Designing a nanobody against a Nitrospirota ATPase

This site on an ATPase from a Nitrospirota bacterium poses a problem of mixed chemistry. Its largely helical surface sets tryptophans and aliphatic side chains among glutamates and arginines, and a binder has to accommodate both oily and charged groups at close quarters.

The target sequence is: MFIRLIAPESLHLGFASAGVECIPVETAQDAWPVIAESIAQPDLAILLIATTIAEPWRAELEQVQASRAFPLILEIPDLAHEPPRGADILSSLMTRFGLKV

The starting nanobody is: QVQLVESGGGLVQAGGSLRLSCGASGTTISIYVMGWYRQASGKQRELVASIASGDVILYADSVKGRFTISRDNAKNTVYLQMNSLKPEDTAVYYCKASRIVNGRAISYWGQGTQVTVSS

Co-folded model of the target and the binder:
Amino acid sequence: MFIRLIAPESLHLGFASAGVECIPVETAQDAWPVIAESIAQPDLAILLIATTIAEPWRAELEQVQASRAFPLILEIPDLAHEPPRGADILSSLMTRFGLKV
Amino acid sequence: QVQLVESGGGLVQAGGSLRLSCGASGTTISIYVMGWYRQASGKQRELVASIASGDVILYADSVKGRFTISRDNAKNTVYLQMNSLKPEDTAVYYCKASRIVNGRAISYWGQGTQVTVSS
């Protein structure tokens, strides 16, 4: 089981350091094939998507989540100035949803 | 070299049906997210339908219930069955294959096939 992030490259550093597989996507228009490939992966536990990438696809993501137990799909907020460290975001998400490392 | 070739486009009356085919060579389509996109004159290219491994299928709202994407891995071909066609469906239809390789998305496009729906 692994964790993947779909986000602009600027958000990758802290997540990559925490062992998250990061796939660069710079525009939401191009995101769907990457999202669909990720959802089809049998060993993906968590799919993290930057909010700006996920926004046009929320209805579709919601439909997929209703029909599948995995992956858990979570949005990562897009911060306008300093991006938070990815490891801190990942740790906060694990605590909030009761997930263990 | 990966090549995608669309076929099955043409002129059809409103209410009619067409089946588009996208044949692939140089790879096997089962490892790709396959998609149909369309571009009407003066408009941006938009996703119509996609199919990934397993049951991961998406349709644009404008075509739900009328269009069906499918694939035949043995023939290395993806299909778009288009029923109840409307003049608004008139566009060039493109096949796209996408996958992630070494942490990056790669894509291949077909040349497009014209679909024209007359009222």
């Amino acid at each position: 089981m692994f964790i993947r992030l779909i986000a602009p490259e600027s958000l990758h550093l802290g997540f990559a350091s925490a062992g998250v597989e990061c796939i660069p996507v710079e525009t939401a228009q191009d995101a769907w094939p990457v999202i669909a490939e990720s959802i089809a992966q049998p060993d993906l536990a968590i799919l993290l998507i930057a909010t700006t990438i996920a926004e046009p696809w929320r209805a579709e993501l919601e439909q997929v989540q209703a029909s599948r137990a995995f992956p858990l799909i979570l949005e990562i907020p897009d911060l306008a100035h300093e991006p938070p460290r990815g490891a801190d975001i990942l740790s906060s998400l694990m605590t909030r949803f009761g997930l263990k490392v | 070299q990966v090549q995608l070739v669309e076929s099955g486009g043409g002129l059809v009356q409103a209410g009619g049906s067409l089946r588009l085919s996208c044949g692939a060579s140089g790879t096997t389509i089962s490892i790709y997210v396959m998609g149909w996109y369309r571009q009407a004159s003066g408009k941006q290219r938009e996703l119509v339908a996609s199919i990934a491994s397993g049951d991961v299928i998406l349709y644009a709202d404008s075509v739900k219930g009328r269009f069906t994407i499918s694939r035949d891995n043995a023939k290395n071909t993806v299909y778009l069955q288009m029923n109840s066609l409307k003049p608004e469906d008139t566009a060039v239809y493109y096949c796209k294959a996408s996958r992630i390789v070494n942490g990056r998305a790669i894509s291949y496009w077909g040349q497009g096939t014209q679909v024209t729906v007359s009222s």

All structures and binding outcomes here are computed, and none is measured. Residues are numbered sequentially along each chain, without an antibody numbering scheme. Each round tests a substitution in the nanobody against the parent, the best design up to that point.

What is the verdict on Asn102Asp? Neutral, with predicted binding about unchanged. Neither side chain at this CDR3 position keeps a steady contact with the target, so the added negative charge probably has little to act on. The parent keeps Asn102.

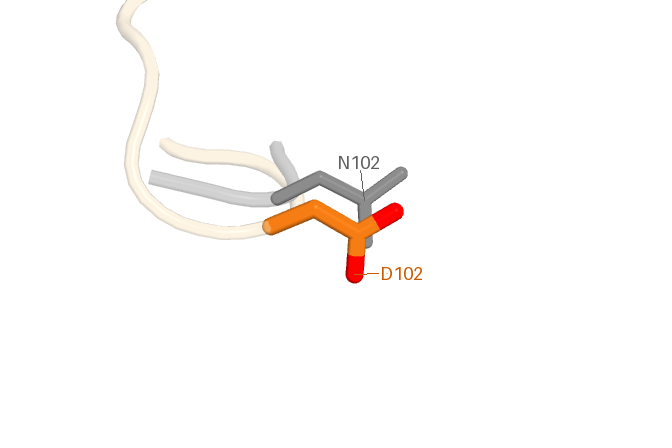
Asn102Asp has no target residue near enough to draw; close-ups show the old side chain in gray, the new one in orange and target residues in blue. These views use one predicted model apiece and draw its polar contacts as dashes; the text counts only contacts that most of the models share.

Does the binder attach better after Val56Ile? Yes, it is predicted to. In CDR2, valine rests against the target's Ile39 and Ala40. Isoleucine keeps both and reaches target Arg68, while the binder's Ile100 gains contact with target Val34. The extra carbon plausibly fills out a hydrophobic patch, and Ile56 is carried forward.

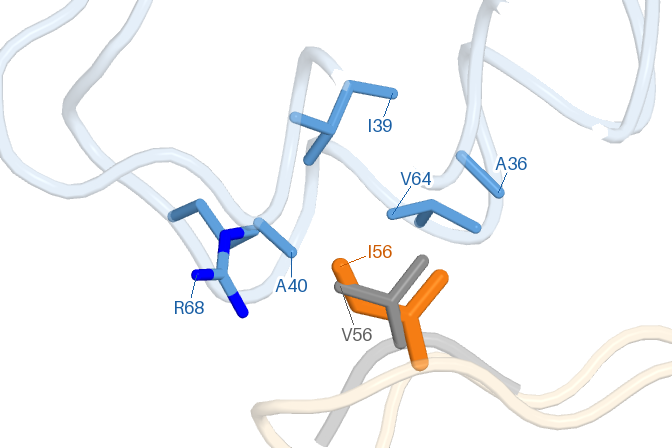
Val56Ile is shown with target Ala36, Ile39, Ala40, Val64 and Arg68.

If the parent acquires Ala105Tyr, which way does binding move? Downward, the prediction says. This CDR3 alanine only grazes target Ile23 and Val34, whereas tyrosine lies against Pro33 and Val34. Firmer contact does not account for the decline, though the ring may be awkward to accommodate. Ala105 stays.

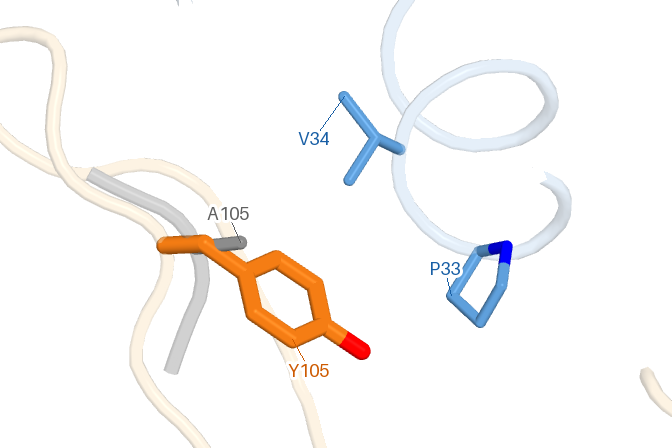
Ala105Tyr is shown with target Pro33 and Val34.

Is the Leu58Arg variant better, worse or the same? Far worse, as modelled. The CDR2 leucine sits against target Trp32 and Glu60. Arginine retains those contacts, adds target Trp57 and forms a salt bridge with Glu60. The ion pair may not repay the cost of drawing a charge out of water beside the tryptophans, and leucine is kept.

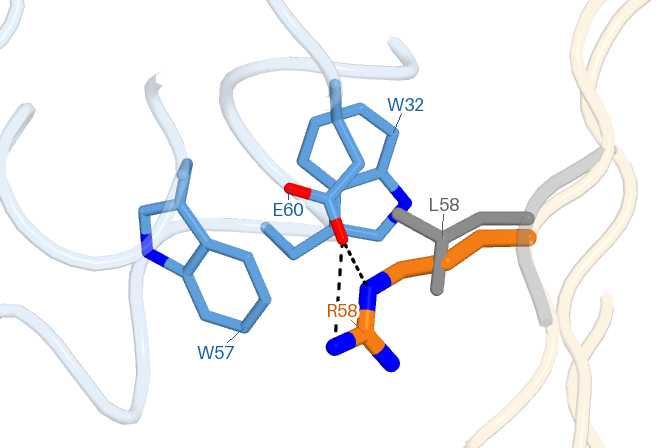
Leu58Arg is shown with target Trp32, Trp57 and Glu60.

Would Ala52Ser make binding weaker or stronger? Weaker, by prediction. Both residues at this CDR2 position touch target Ala36, so the contacts leave the loss unexplained. One possibility is that the hydroxyl sits near a methyl group with no hydrogen-bond partner. The substitution is dropped.

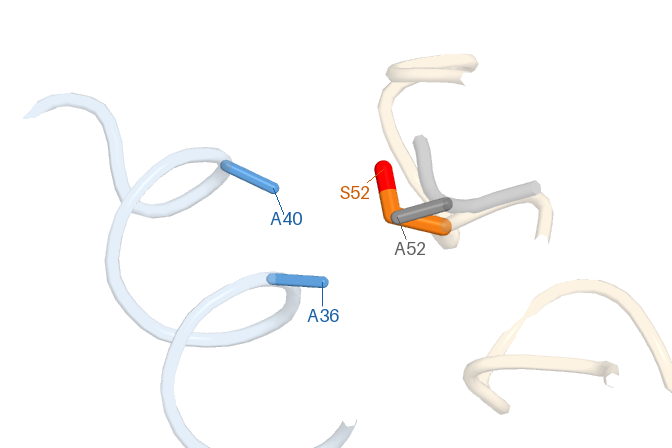
Ala52Ser is shown with target Ala36 and Ala40.

Might Ser50Phe be expected to bind more poorly? Yes, much poorer binding is expected. Ser50 in CDR2 hydrogen-bonds to target Trp32, and with phenylalanine the binder cannot be placed reliably. The ring has no hydroxyl to offer and is probably too bulky for the space, so serine remains.

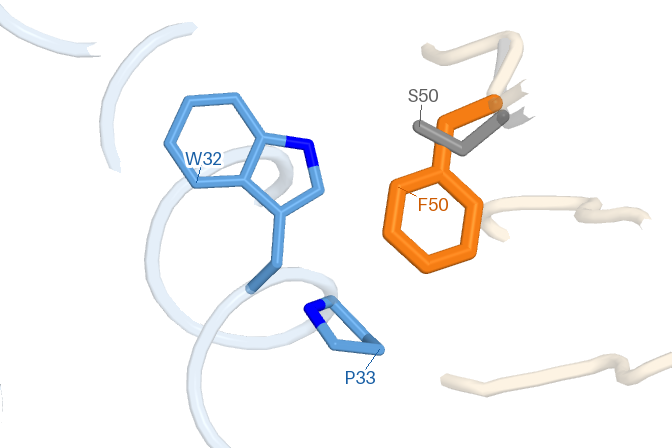
Ser50Phe is shown with target Trp32 and Pro33.

What is the verdict on Val33Leu? Strongly unfavourable for predicted binding. This CDR1 valine nestles against target Pro33, Ala36 and Glu37, while the leucine variant has no dependable docking position. Both are hydrophobic, which suggests that leucine's extra length or different branching spoils a close fit. Val33 is retained.

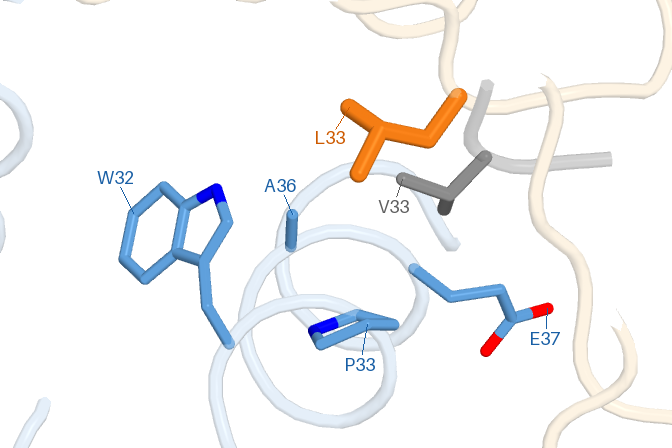
Val33Leu is shown with target Trp32, Pro33, Ala36 and Glu37.

After Ala52Lys, does the binder attach better than before? Yes, in the model it does. Contact at position 52 shifts from target Ala36 to Ala40, the binder's Ile56 picks up Ala36, and its Ser50 loses the hydrogen bond to target Trp32. Unlike serine, lysine can lay a hydrocarbon stem along the helix while leaving its polar tip in water, which may explain the difference. Lys52 joins Ile56 in the parent.

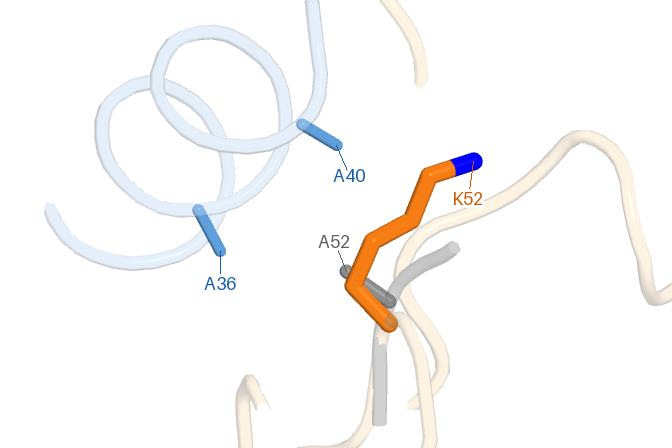
Ala52Lys is shown with target Ala36 and Ala40.

Suppose the parent takes on Leu58Lys: where does binding go? Steeply downward, in the calculation. Leucine now contacts target Trp32, Trp57 and Glu60. Lysine keeps them all and forms a salt bridge to Glu60, and the binder's Ser50 regains its hydrogen bond. As with arginine, the polar gains seem not to offset a charge beside the aromatic rings. Leucine stays.

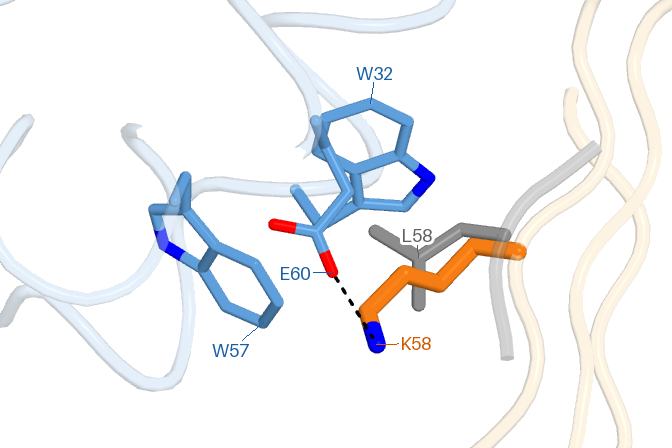
Leu58Lys is shown with target Trp32, Trp57 and Glu60.

How does Leu58Asn compare with the parent? It is predicted to be far worse. Leucine's contacts with target Trp32, Trp57 and Glu60 give way to an uncertain placement of the binder. Asparagine is uncharged and near leucine in size, so the trouble here appears to extend to polarity in general. It is not adopted.

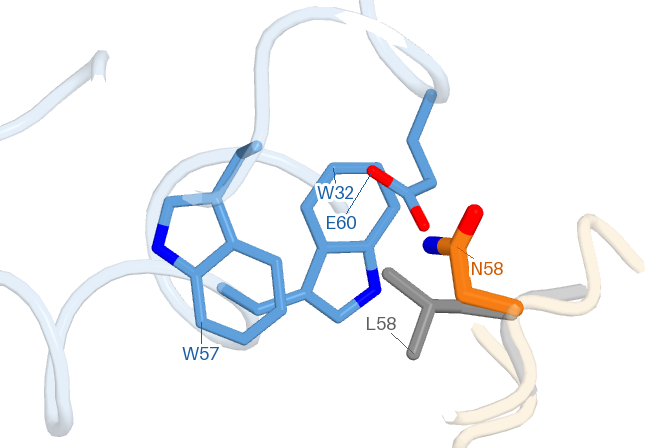
Leu58Asn, laid onto the earlier design's pose, is shown with target Trp32, Trp57 and Glu60.

Would the Ile56Ser variant bind more weakly or more strongly? Much more weakly, the model suggests. Isoleucine spans target Ala36, Ile39, Ala40 and Arg68, and no convincing complex emerges with serine. A short, polar side chain presumably leaves that patch uncovered, and Ile56 is kept.

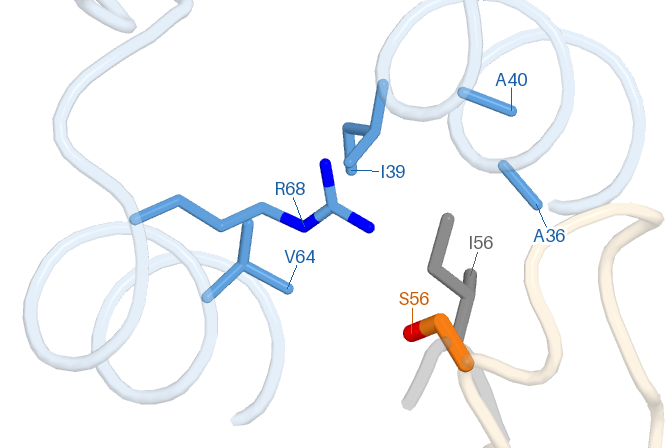
Ile56Ser, laid onto the earlier design's pose, is shown with target Ala36, Ile39, Ala40, Val64 and Arg68.

Should poorer binding be expected from Ile100His? Yes, a large loss is predicted. In CDR3, Ile100 fits against target Ile23, Val34 and Glu37, whereas histidine leaves the binder's position unresolved. A flat, polar ring is probably a poor match for the aliphatic residues there. The parent is unchanged.

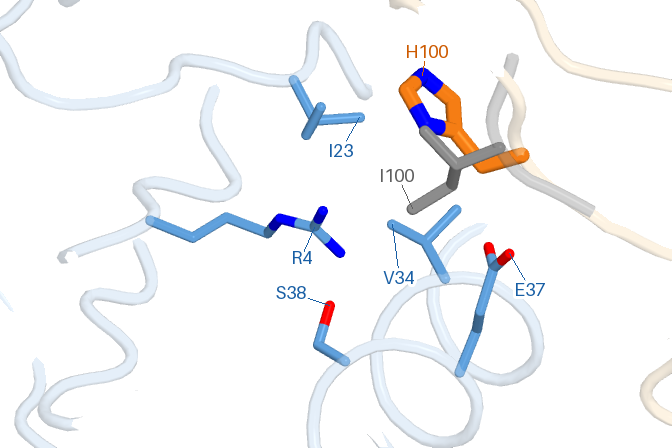
Ile100His is shown with target Arg4, Ile23, Val34, Glu37 and Ser38.

What is the verdict on Ile56Asp? Very unfavourable, with much weaker computed binding. Isoleucine's hold on target Ala36, Ile39, Ala40 and Arg68 is replaced by no trustworthy arrangement. Although aspartate could in principle pair with Arg68, the nonpolar part of the patch seems to matter more. Isoleucine remains.

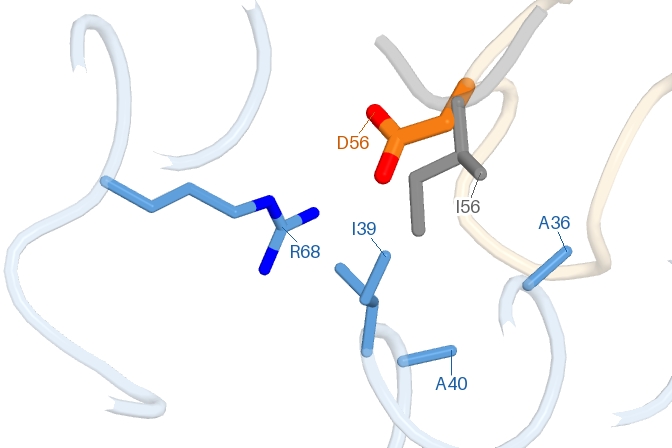
Ile56Asp, laid onto the earlier design's pose, is shown with target Ala36, Ile39, Ala40 and Arg68.

Does the binder attach better after the reversion Ile56Val? No, it is predicted to attach less well. Valine keeps target Ala36 but loses Ile39, Ala40 and Arg68. The drop is milder than with serine or aspartate, suggesting that hydrophobicity comes first and reach adds to it. Ile56 therefore stays alongside Lys52.

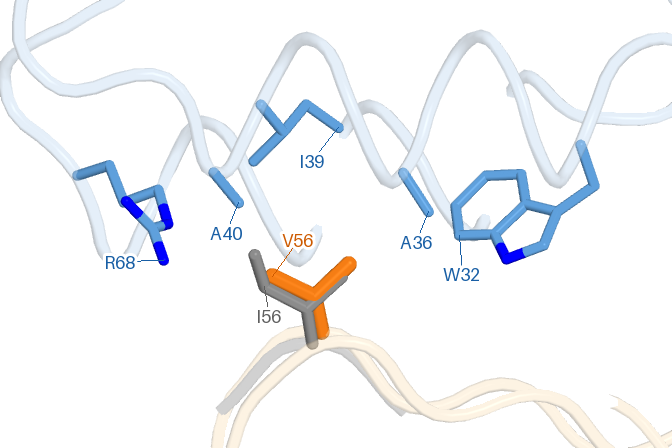
Ile56Val is shown with target Trp32, Ala36, Ile39, Ala40 and Arg68.

If the parent acquires Ser98Gly, which way does binding move? Downward, according to the model. The CDR3 serine leans on target Pro33, while glycine only brushes Pro33 and Glu37. Removing the side chain likely leaves a small gap and may loosen the loop. Ser98 is retained.

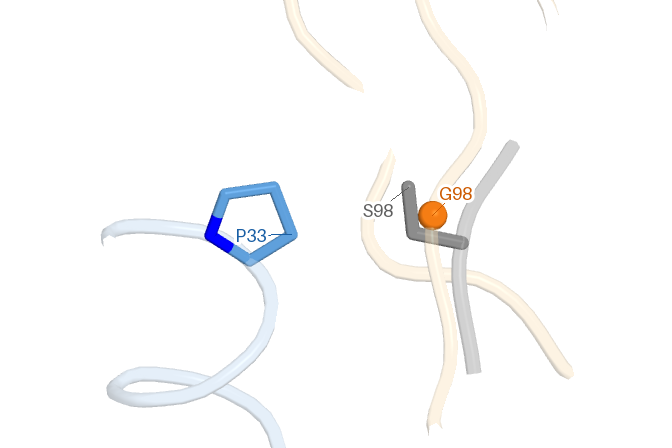
Ser98Gly is shown with target Pro33.

Is Leu58Ile better, worse or the same for binding? Better, as predicted. Isoleucine meets the same target residues, Trp32, Trp57 and Glu60, and the neighbouring binder residue Ile57 gains a backbone hydrogen bond to target Gln63. Branching closer to the backbone may settle the strand while preserving the nonpolar character that arginine, lysine and asparagine give up. Ile58 enters the parent.

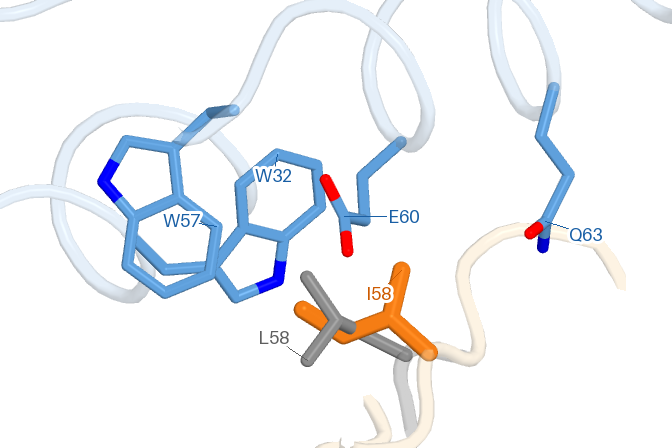
Leu58Ile is shown with target Trp32, Trp57, Glu60 and Gln63.

Would Arg104Tyr weaken binding or strengthen it? It is predicted to weaken it greatly. Arg104 in CDR3 forms a salt bridge with target Glu9 and rests on Pro24. Tyrosine loses both and instead meets target Arg68 in a different binding pose. The ion pair probably helps to orient the nanobody, and arginine is kept.

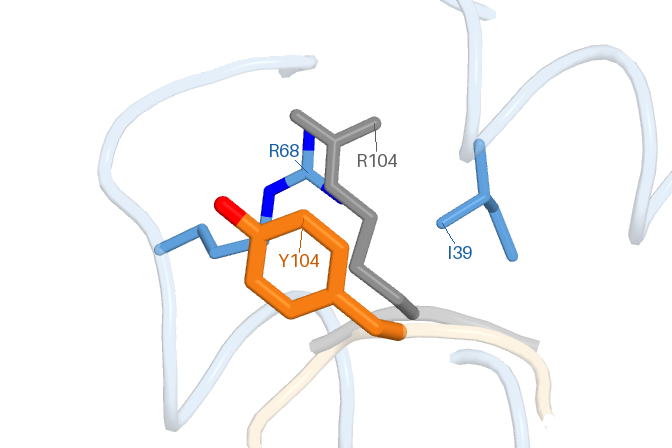
Arg104Tyr is shown with target Ile39 and Arg68, with the old binder laid onto the new pose.

The best design overall carries Ala52Lys/Val56Ile/Leu58Ile. It is predicted to bind far better than the starting nanobody, and its interface is modelled with confidence.

Its sequence is: QVQLVESGGGLVQAGGSLRLSCGASGTTISIYVMGWYRQASGKQRELVASIKSGDIIIYADSVKGRFTISRDNAKNTVYLQMNSLKPEDTAVYYCKASRIVNGRAISYWGQGTQVTVSS

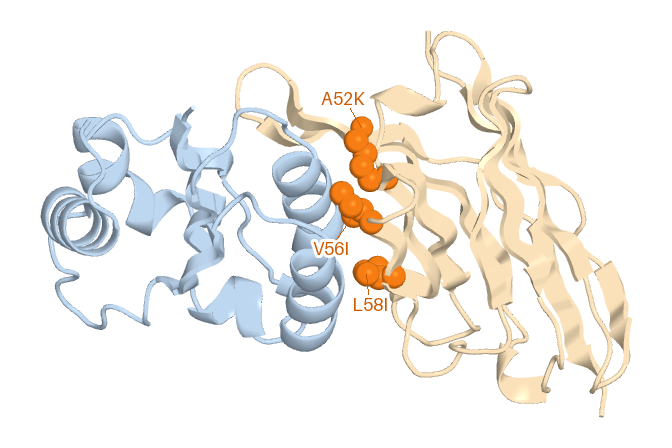
The whole final complex is shown with the target in pale blue, the binder in pale orange and the side chains that differ from the start as orange spheres.

For this target, the predictions favour well-fitted aliphatic side chains: Ile56 over target Ala36, Ile39, Ala40, Val64 and Arg68; Ile58 against target Trp32, Trp57 and Glu60; and Ile100 against target Ile23, Val34 and Glu37. Compact Val33 and Ser98 suit the surface around target Pro33, and Lys52 suits the spot by target Ala40.

They also favour keeping Arg104 paired with target Glu9. Other modelled contacts, untested by substitution, are the binder's Leu47 against the tryptophans, its Asp55 salt bridge to target Arg68, and backbone hydrogen bonds from its Arg45 and Ile57 to target Gln29 and Gln63.

The predictions argue against polar or charged replacements at binder positions 56, 58 and 100, even where a salt bridge is on offer. They likewise disfavour extra bulk at 33, 50 and 105, serine at 52, glycine at 98 and the loss of arginine at 104.